Q: What surface of the target does the binder cover?

A: The target is a bacterial acyl-CoA thioesterase. The binder covers an exposed edge of its β-sheet, a neighbouring helix, and loops toward both ends of the chain. Nothing here is measured: the structures and all effects on binding are model predictions.

Q: The target sequence is: MSDRITEQDILKDMDKYKHTTNAQVKFHEVDSFGVVHNIQYFYFLEWARTKYFEFIGMPLNHRTYTAENPIMTVRHVMDYFNPLYFTDYYDVLTRTKTIGNSSIVMENVIRMNSGKIAIKAEVTLVYMSDTDYRPTRLPDYMRNAIMMVEGDDLEIIESEPK

The starting binder, an 86-residue minibinder, is: MEIEGSKSVYDDGGDEVVEARAKFLKDGKVYAKLFATRYRQGGELRLRVEFDVPLDEDAEARAFYVRNVQRNRLEIISRVIERYFR

This is the structural model for those sequences.
Amino acid sequence: MSDRITEQDILKDMDKYKHTTNAQVKFHEVDSFGVVHNIQYFYFLEWARTKYFEFIGMPLNHRTYTAENPIMTVRHVMDYFNPLYFTDYYDVLTRTKTIGNSSIVMENVIRMNSGKIAIKAEVTLVYMSDTDYRPTRLPDYMRNAIMMVEGDDLEIIESEPK
Amino acid sequence: MEIEGSKSVYDDGGDEVVEARAKFLKDGKVYAKLFATRYRQGGELRLRVEFDVPLDEDAEARAFYVRNVQRNRLEIISRVIERYFR
């Protein structure tokens, strides 16, 4: 049995996504056939994540980007279903799925105006100490901001560190 | 800086599946592992990327990782995609 995720699986959870960023494919994001490069979707998701953090009251800036307690990206999963083309409009939906002691698992969907799914993604972020760059407890203000927005759809893991 | 990789082809439920695996290394140390799966029917692609934070080394090594690997993670992913997963 395949571990494939399907578009139908994704559609079941669409109402869990609390934040949407609207965008349009730009000229530099496509190849000579007008198709968005697979790497460009990672950039779309980074921007959407930035807007999500701003939305929940945790705006990123040059201090947090180079900050005392860096948030590291340690894992990506990208499922590509339908290509985007030059000038296409699309929505990037963002939610936090899970928080652990030091970790945040976020999900994204890129939905086309047609209603089709371009990609489904998951990213794992880890909050790090700025002194020794090891995983450290996600601060209460961050945990609370996420819990306030995500409500009952958020999975909270109180497991052991590491 | 090196990229090592391989591909395999197998059948999964009557569909041909191509898997590619790659590692990103610097000075013999693995910093990232990438896995791609492409299904012939439907043309779907799954890409999984894992970055290996050097937790078994000192803080200076981790700071180096942050500045050189973490900050350049999308460039690393891009290079692997171009070489193995186009």
């Amino acid at each position: 049995m395949s571990d494939r995720i399907t578009e139908q699986d994704i559609l079941k959870d669409m109402d869990k996504y609390k934040h949407t960023t609207n965008a349009q494919v730009k000229f530099h994001e496509v190849d000579s056939f007008g198709v968005v490069h697979n790497i460009q979707y990672f950039y779309f998701l980074e921007w959407a994540r930035t807007k999500y953090f701003e939305f929940i009251g945790m705006p990123l800036n040059h201090r947090t980007y180079t900050a005392e307690n860096p948030i590291m990206t340690v894992r990506h999963v990208m499922d590509y279903f339908n290509p985007l083309y030059f000038t296409d409009y699309y929505d990037v939906l963002t939610r936090t799925k899970t928080i652990g002691n030091s970790s945040i698992v976020m999900e994204n969907v890129i939905r086309m105006n047609s209603g089709k799914i371009a990609i489904k993604a998951e990213v794992t972020l880890v909050y790090m100490s700025d002194t020794d760059y090891r995983p450290t407890r996600l601060p209460d203000y961050m945990r609370n901001a996420i819990m306030m927005v995500e409500g009952d759809d958020l999975e909270i893991i109180e497991s052991e560190p590491k | 800086m090196e990229i090592e990789g391989s591909k395999s082809v197998y059948d999964d439920g009557g569909d041909e599946v191509v898997e590619a695996r790659a590692k990103f290394l610097k000075d013999g140390k693995v910093y990232a592992k990438l896995f791609a799966t492409r299904y012939r029917q439907g043309g779907e692609l799954r890409l999984r990327v894992e970055f290996d934070v050097p937790l078994d080394e000192d803080a200076e090594a981790r700071a180096f990782y942050v500045r050189n690997v973490q900050r350049n993670r999308l460039e690393i992913i891009s290079r692997v995609i171009e070489r193995y997963f186009r």

How do they meet?

A: The binder's fourth strand pairs with the target strand from Val74 to Tyr80. Its first helix lies against target Met72 and Tyr133, and its second against target Ile39, Phe42 and Tyr43. This is the initial working design, and all replacements are in the binder.

Q: What does Ile81→Tyr do in the second helix?

A: Predicted affinity is essentially unchanged, so the working design stands. Tyrosine keeps isoleucine's contact with target Ile39 and adds a hydrogen bond to target Asn38. Binder Ile77 loses touch with that same Ile39, however, so gains and losses may cancel.

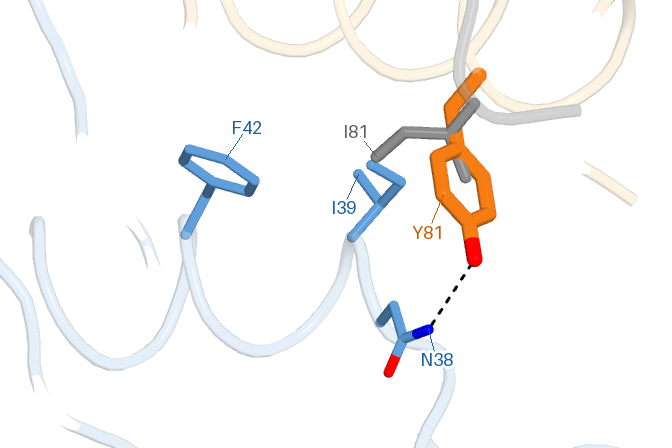
Ile81→Tyr beside target Asn38, Ile39 and Phe42, with the old side chain gray, the new one orange and target residues blue. Dashes in these pictures mark polar contacts in a single prediction; some don't hold up in repeat predictions, and the text doesn't count them.

Q: And Glu44→Asp + Leu47→Asn + Leu74→Ile?

A: This variant is far inferior by the score, with no reliable placement on the target. Binder Glu44 originally forms a salt bridge with target Arg4, while both leucines rest on target Phe42. A shorter acid or a polar group at that hydrophobic patch could be costly, but the effects cannot be separated.

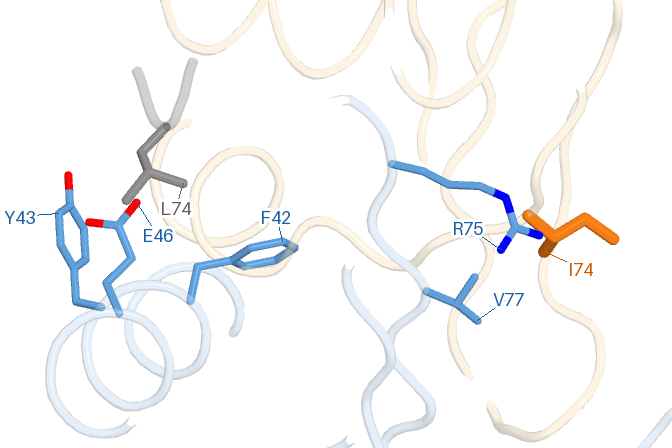
Leu74→Ile with target Phe42, Tyr43, Glu46, Arg75 and Val77.

Q: How does Leu45→Glu + Arg46→Ile + Ile77→Val fare?

A: It is predicted to diminish binding. The binder shifts, and its Leu47 takes over the pairing with target Tyr80, which the new glutamate only grazes. Isoleucine at 46 meets target Phe81 but cannot reproduce arginine's salt bridge to target Asp79. The smaller valine keeps target Phe42 and loses Ile39.

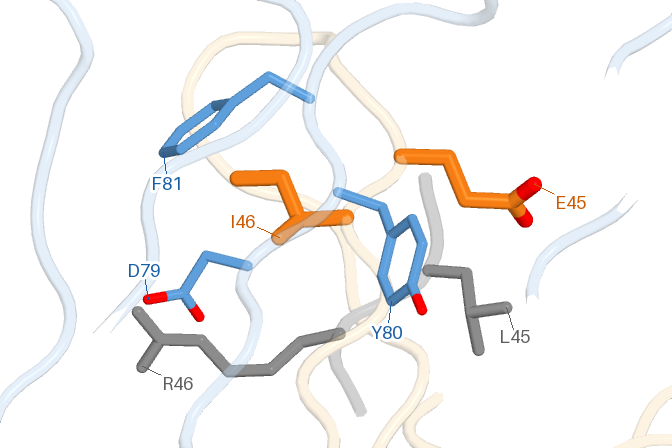
Arg46→Ile and Leu45→Glu near target Asp79, Tyr80 and Phe81.

Q: What about Arg62→Ile in the first helix?

A: The variant is about level by the score and is not adopted. Arginine hydrogen-bonds to the backbone of target Asp132 and Tyr133, but sits near the positive target Arg134. Isoleucine contacts target Met72 instead, in a shifted pose. New packing and relief from repulsion may offset the lost bonds.

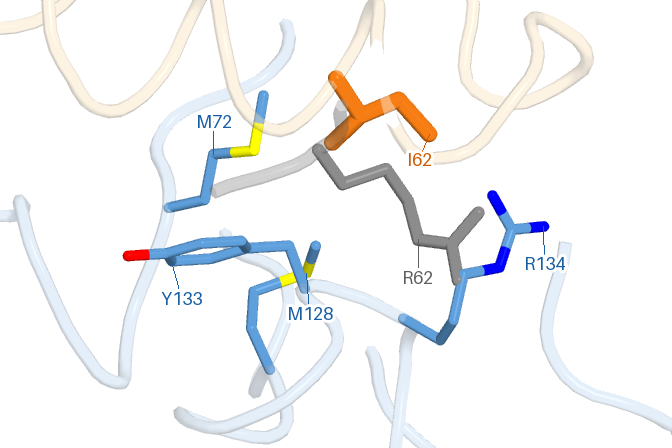
Arg62→Ile with target Met72, Met128, Tyr133 and Arg134.

Q: And Tyr39→Leu + Val49→Ser + Arg62→Phe?

A: Predicted affinity decreases sharply. Leucine scarcely reaches target Arg4, where tyrosine rests, and serine pairs with target Met78 instead of His76. Phenylalanine lies against target Met72, Met128 and Tyr133, but the binder's hydrogen bonds to the Asp132–Arg134 loop disappear. Serine also favors strands less than valine, which may contribute.

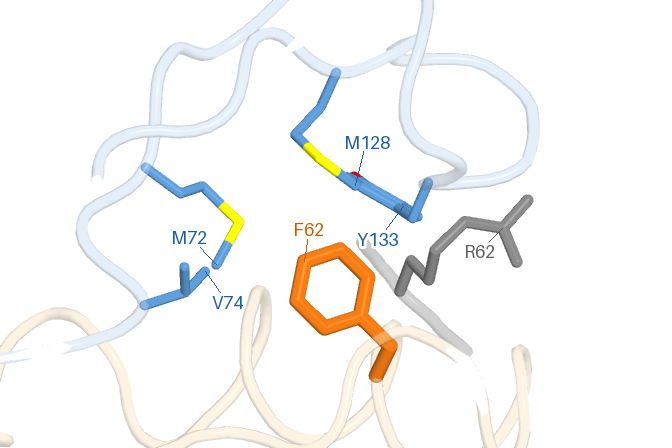
Arg62→Phe among target Met72, Val74, Met128 and Tyr133.

Q: What happens with Ala63→Trp?

A: It is predicted to diminish binding greatly, and no credible complex emerges. The alanine, in the first helix, sits against target Tyr133. A broad, rigid indole probably cannot fit there without displacing the helix.

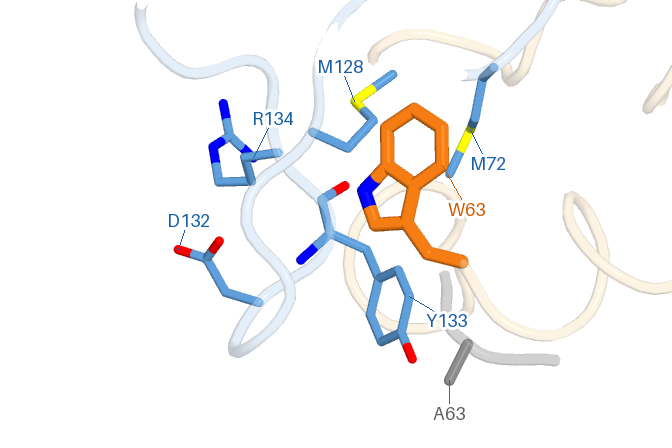
Ala63→Trp with target Met72, Met128, Asp132, Tyr133 and Arg134.

Q: How about Phe51→Pro + Ala63→Val + Tyr65→Arg?

A: The variant is much inferior by the score, and its position is uncertain. Binder Phe51 normally pairs with target Val74, and proline lacks the backbone NH used in strand pairing. Valine is a poor helix former, and arginine removes a ring from target Met72. Any of these could matter.

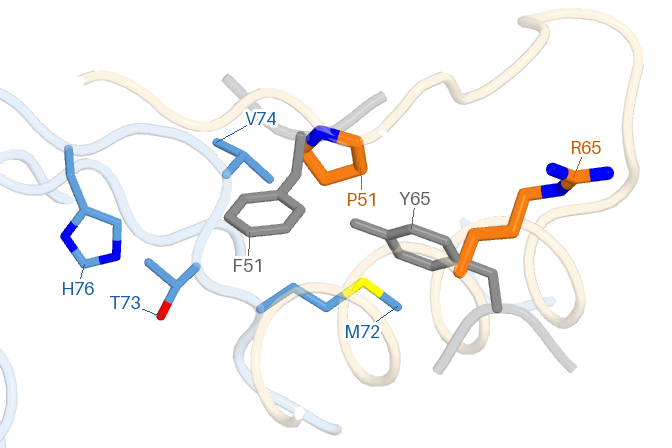
Phe51→Pro and Tyr65→Arg near target Met72, Thr73, Val74 and His76.

Q: What does Gln70→Leu do, between the binder's helices?

A: Predicted affinity decreases steeply, leaving no dependable pose. Glutamine lies against target Met72 and hydrogen-bonds to the backbone of target Thr73. Leucine is similar in size but cannot make that bond, suggesting the amide helps anchor this loop.

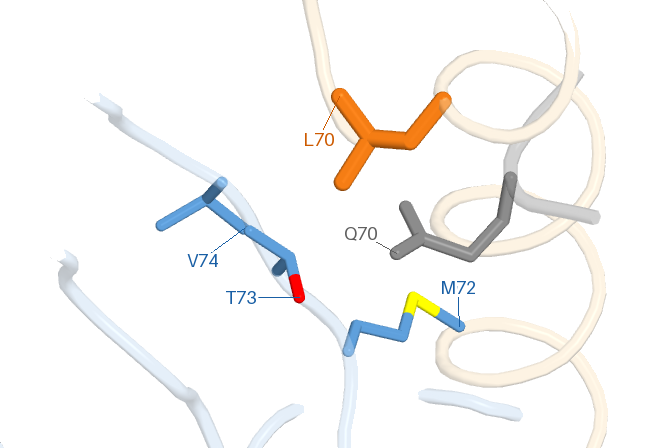
Gln70→Leu beside target Met72, Thr73 and Val74.

Q: And Glu50→Val + Phe51→Leu + Gln70→Ile?

A: This is also far inferior by the score, with unresolved docking. Losing the amide at 70 again may be enough. The variant also removes an acid lying loosely by target Arg75 and the ring resting on target Val74.

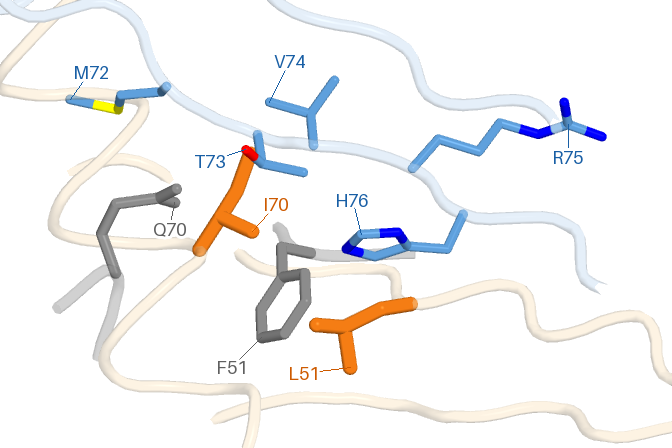
Phe51→Leu and Gln70→Ile with target Met72, Thr73, Val74, Arg75 and His76.

Q: What comes of Arg67→Glu in the first helix?

A: It is predicted to boost binding, and this becomes the working design. Neither side chain contacts the target consistently, so contacts do not explain the gain. A better charge balance on an arginine-rich stretch of the binder is one possibility.

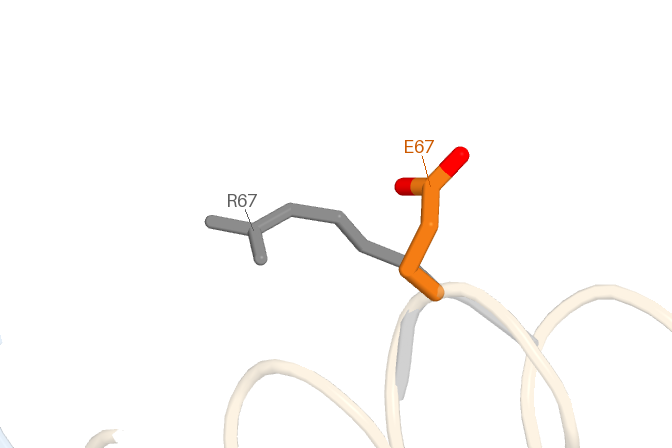
Arg67→Glu, with no target residue near enough to draw.

Q: How does Leu45→Phe + Phe51→Ser + Leu55→Tyr compare with that?

A: Predicted affinity decreases. Position 45 loses its pairing with target Tyr80, and position 51 pairs with target His76 instead of Val74, so the strand has slipped. Tyrosine nestles among target Met72, Val74, Val126, Met128 and Pro135, but leucine's backbone bond to target Arg134 is gone. The added packing apparently does not cover the losses.

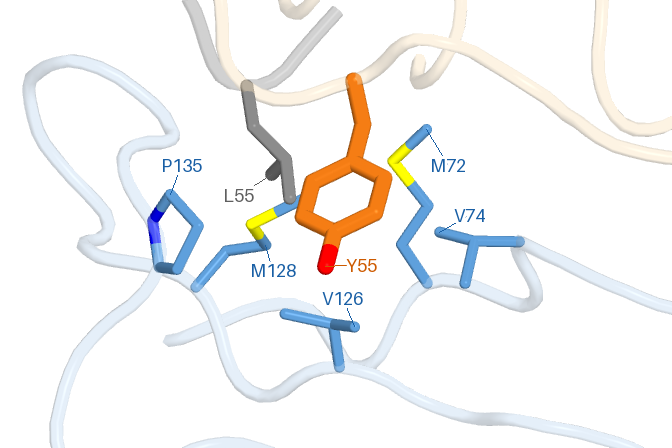
Leu55→Tyr among target Met72, Val74, Val126, Met128 and Pro135.

Q: And Arg46→Leu + Val49→Thr + Arg62→Trp?

A: The variant is predicted to diminish binding severely and has no trustworthy placement. It removes the charge facing target Asp79, adds a hydroxyl by target His76, and puts a bulky ring where arginine bonds to the Asp132–Tyr133 backbone. No single replacement can be blamed.

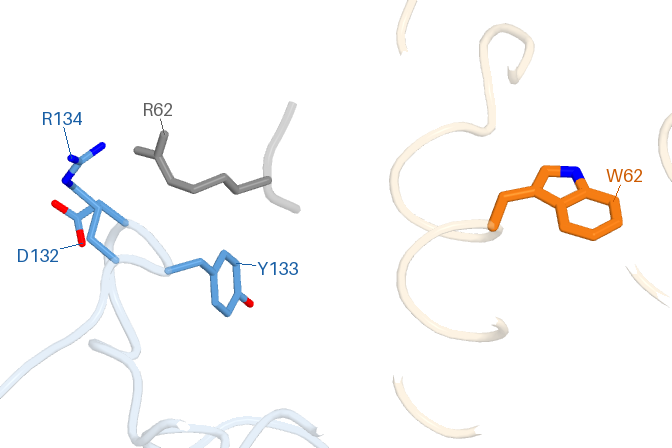
Arg62→Trp near target Asp132, Tyr133 and Arg134.

Q: What about Arg62→Asp + Arg71→Gln + Arg73→Lys?

A: It is inferior by the score. The short aspartate makes none of arginine's contacts with the target loop, and glutamine loses a faint touch on target Thr66. Lysine keeps a hydrogen bond to target Thr73 and meets His76, but lacks the salt bridge to target Glu46 despite retaining the charge.

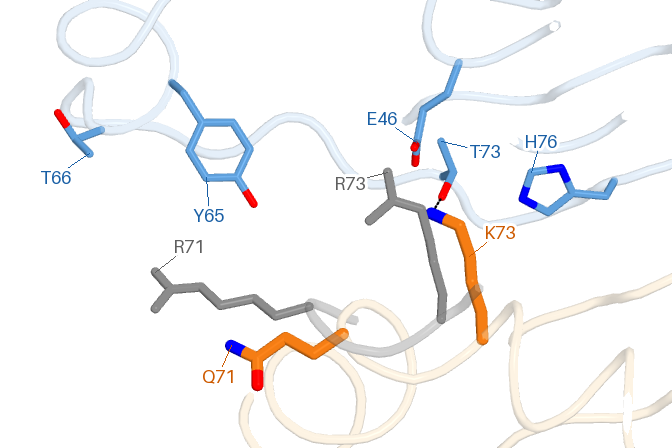
Arg73→Lys and Arg71→Gln with target Glu46, Tyr65, Thr66, Thr73 and His76.

Q: What does Leu55→Ala do, in the loop after the fourth strand?

A: Predicted affinity decreases greatly. The backbone hydrogen bond to target Arg134 vanishes, although alanine has the same backbone groups. The leucine side chain presumably holds the loop in position to make it.

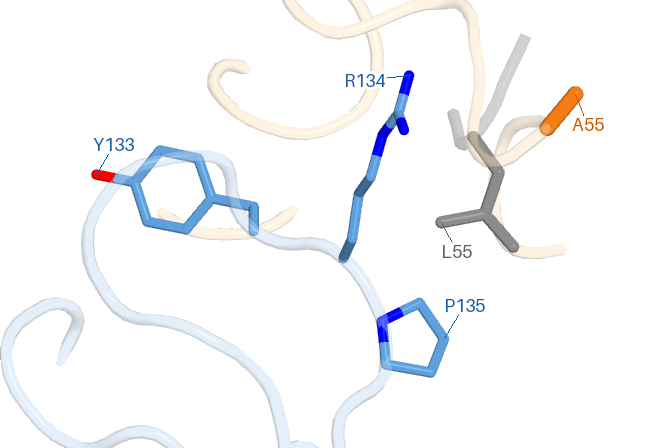
Leu55→Ala beside target Tyr133, Arg134 and Pro135.

Q: And Asp12→Met in the first strand?

A: It is far inferior by the score. Aspartate hydrogen-bonds to the backbone of target Met1, whereas methionine finds no lasting partner. That is a large cost for a peripheral bond, so the aspartate may also support the adjacent binder turn.

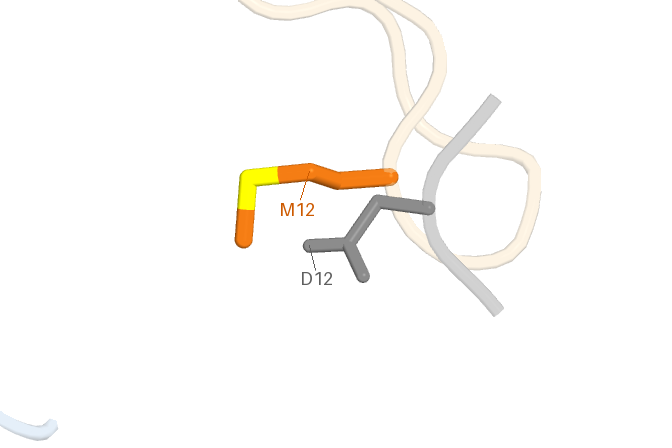
Asp12→Met, with no target residue close enough to show.

Q: How does Leu47→Thr + Gln70→Phe + Ser78→Phe fare?

A: It is predicted to diminish binding. Threonine leaves target Phe42 and pairs with target Tyr80 instead of Met78. Phenylalanine at 70 touches target Thr73 but cannot hydrogen-bond to it. The ring at 78 extends serine's contact with target Ile39 to Asn38 and Phe42, seemingly without compensating.

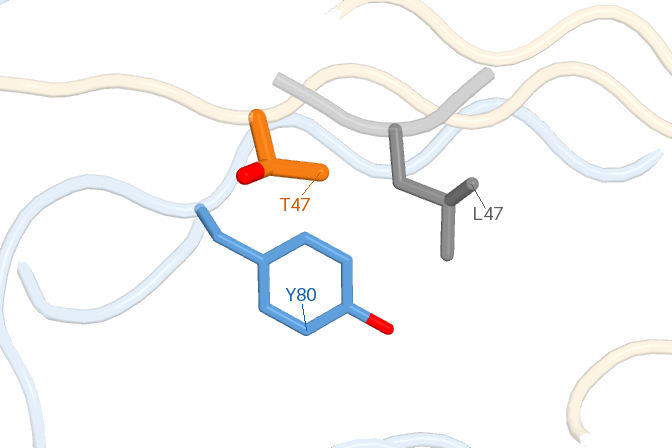
Leu47→Thr next to target Tyr80.

Q: What happens with Gly13→Asp + Val49→Ile + Leu74→Ile?

A: Predicted affinity increases, making this the working design. Isoleucine at 74 keeps leucine's contacts with target Phe42 and Tyr43 and adds Ile39 and Glu46. Isoleucine at 49 pairs with target Met78 rather than His76 and rests on Tyr80, while the aspartate, in a loop, makes no stable contact. Fuller hydrophobic packing may explain the gain, though no replacement is isolated. Leu74→Ile also appears in the earlier variant with Asp44 and Asn47, so its companions evidently matter.

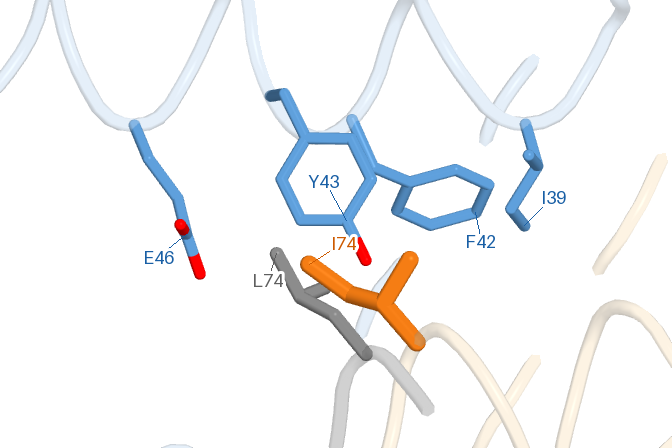
Leu74→Ile with target Ile39, Phe42, Tyr43 and Glu46.

Q: And Ala59→Glu + Ala63→Arg + Arg73→Tyr?

A: The variant is superior by the score and becomes the working design. Glutamate reaches target Asp132, which alanine was not contacting. Arginine keeps alanine's contact with target Tyr133 and adds a hydrogen bond, its flexibility perhaps allowing a fit denied to tryptophan. Tyrosine gives up the salt bridge to target Glu46 but stays against Thr73 and His76, and hydrogen-bonds to target Arg49 where two positive charges used to meet. The binder shifts, restoring the pairing of its Leu45 with target Tyr80. The credit belongs to the set.

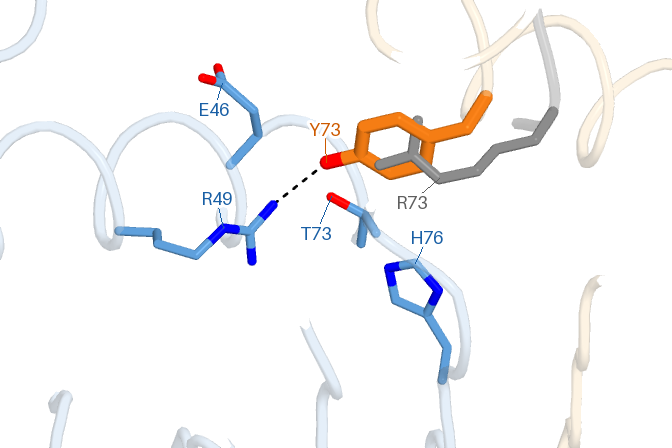
Arg73→Tyr with target Glu46, Arg49, Thr73 and His76.

Q: Which design is best overall?

A: That one, which is far superior to the start by the score and has a confidently predicted interface. It carries Gly13→Asp + Val49→Ile + Ala59→Glu + Ala63→Arg + Arg67→Glu + Arg73→Tyr + Leu74→Ile.

Its sequence is: MEIEGSKSVYDDDGDEVVEARAKFLKDGKVYAKLFATRYRQGGELRLRIEFDVPLDEDEEARRFYVENVQRNYIEIISRVIERYFR

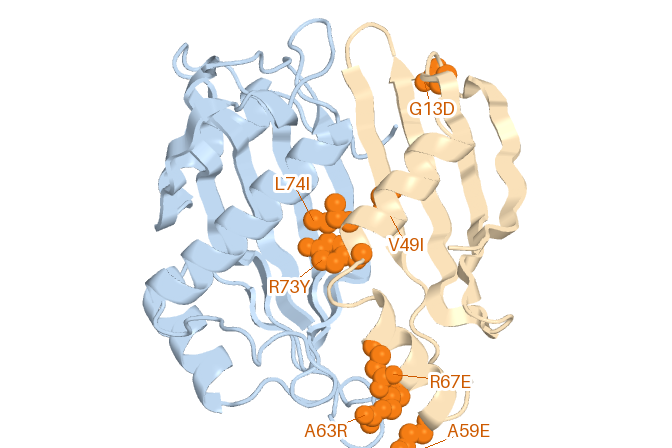
The whole final complex, with the target pale blue, the binder pale orange and side chains differing from the start as orange spheres.

Q: What does this target want from a binder?

A: The predictions favor a strand with hydrophobic residues at binder positions 45, 47, 49 and 51, pairing with target Tyr80, Met78, His76 and Val74. Complementary charges flank it: binder Glu44 meets target Arg4, Arg46 meets Asp79, and Glu50 meets Arg75. Aliphatic side chains at binder 74 and 77 cover target Ile39 and Phe42.

The clearest single-position preferences are for binder Gln70, whose amide bonds to target backbone, Leu55 beside target Arg134, Asp12, and glutamate over arginine at 67. Arginine at 63 and tyrosine at 73 appear to suit target Tyr133 and Arg49, though that evidence comes from a combination.

The predictions argue against tryptophan at 63, a hydrophobic residue at 70, alanine at 55 and methionine at 12. Less directly, they discourage proline or small polar residues at the strand's hydrophobic positions, and trading anchoring hydrogen bonds for extra aromatic packing.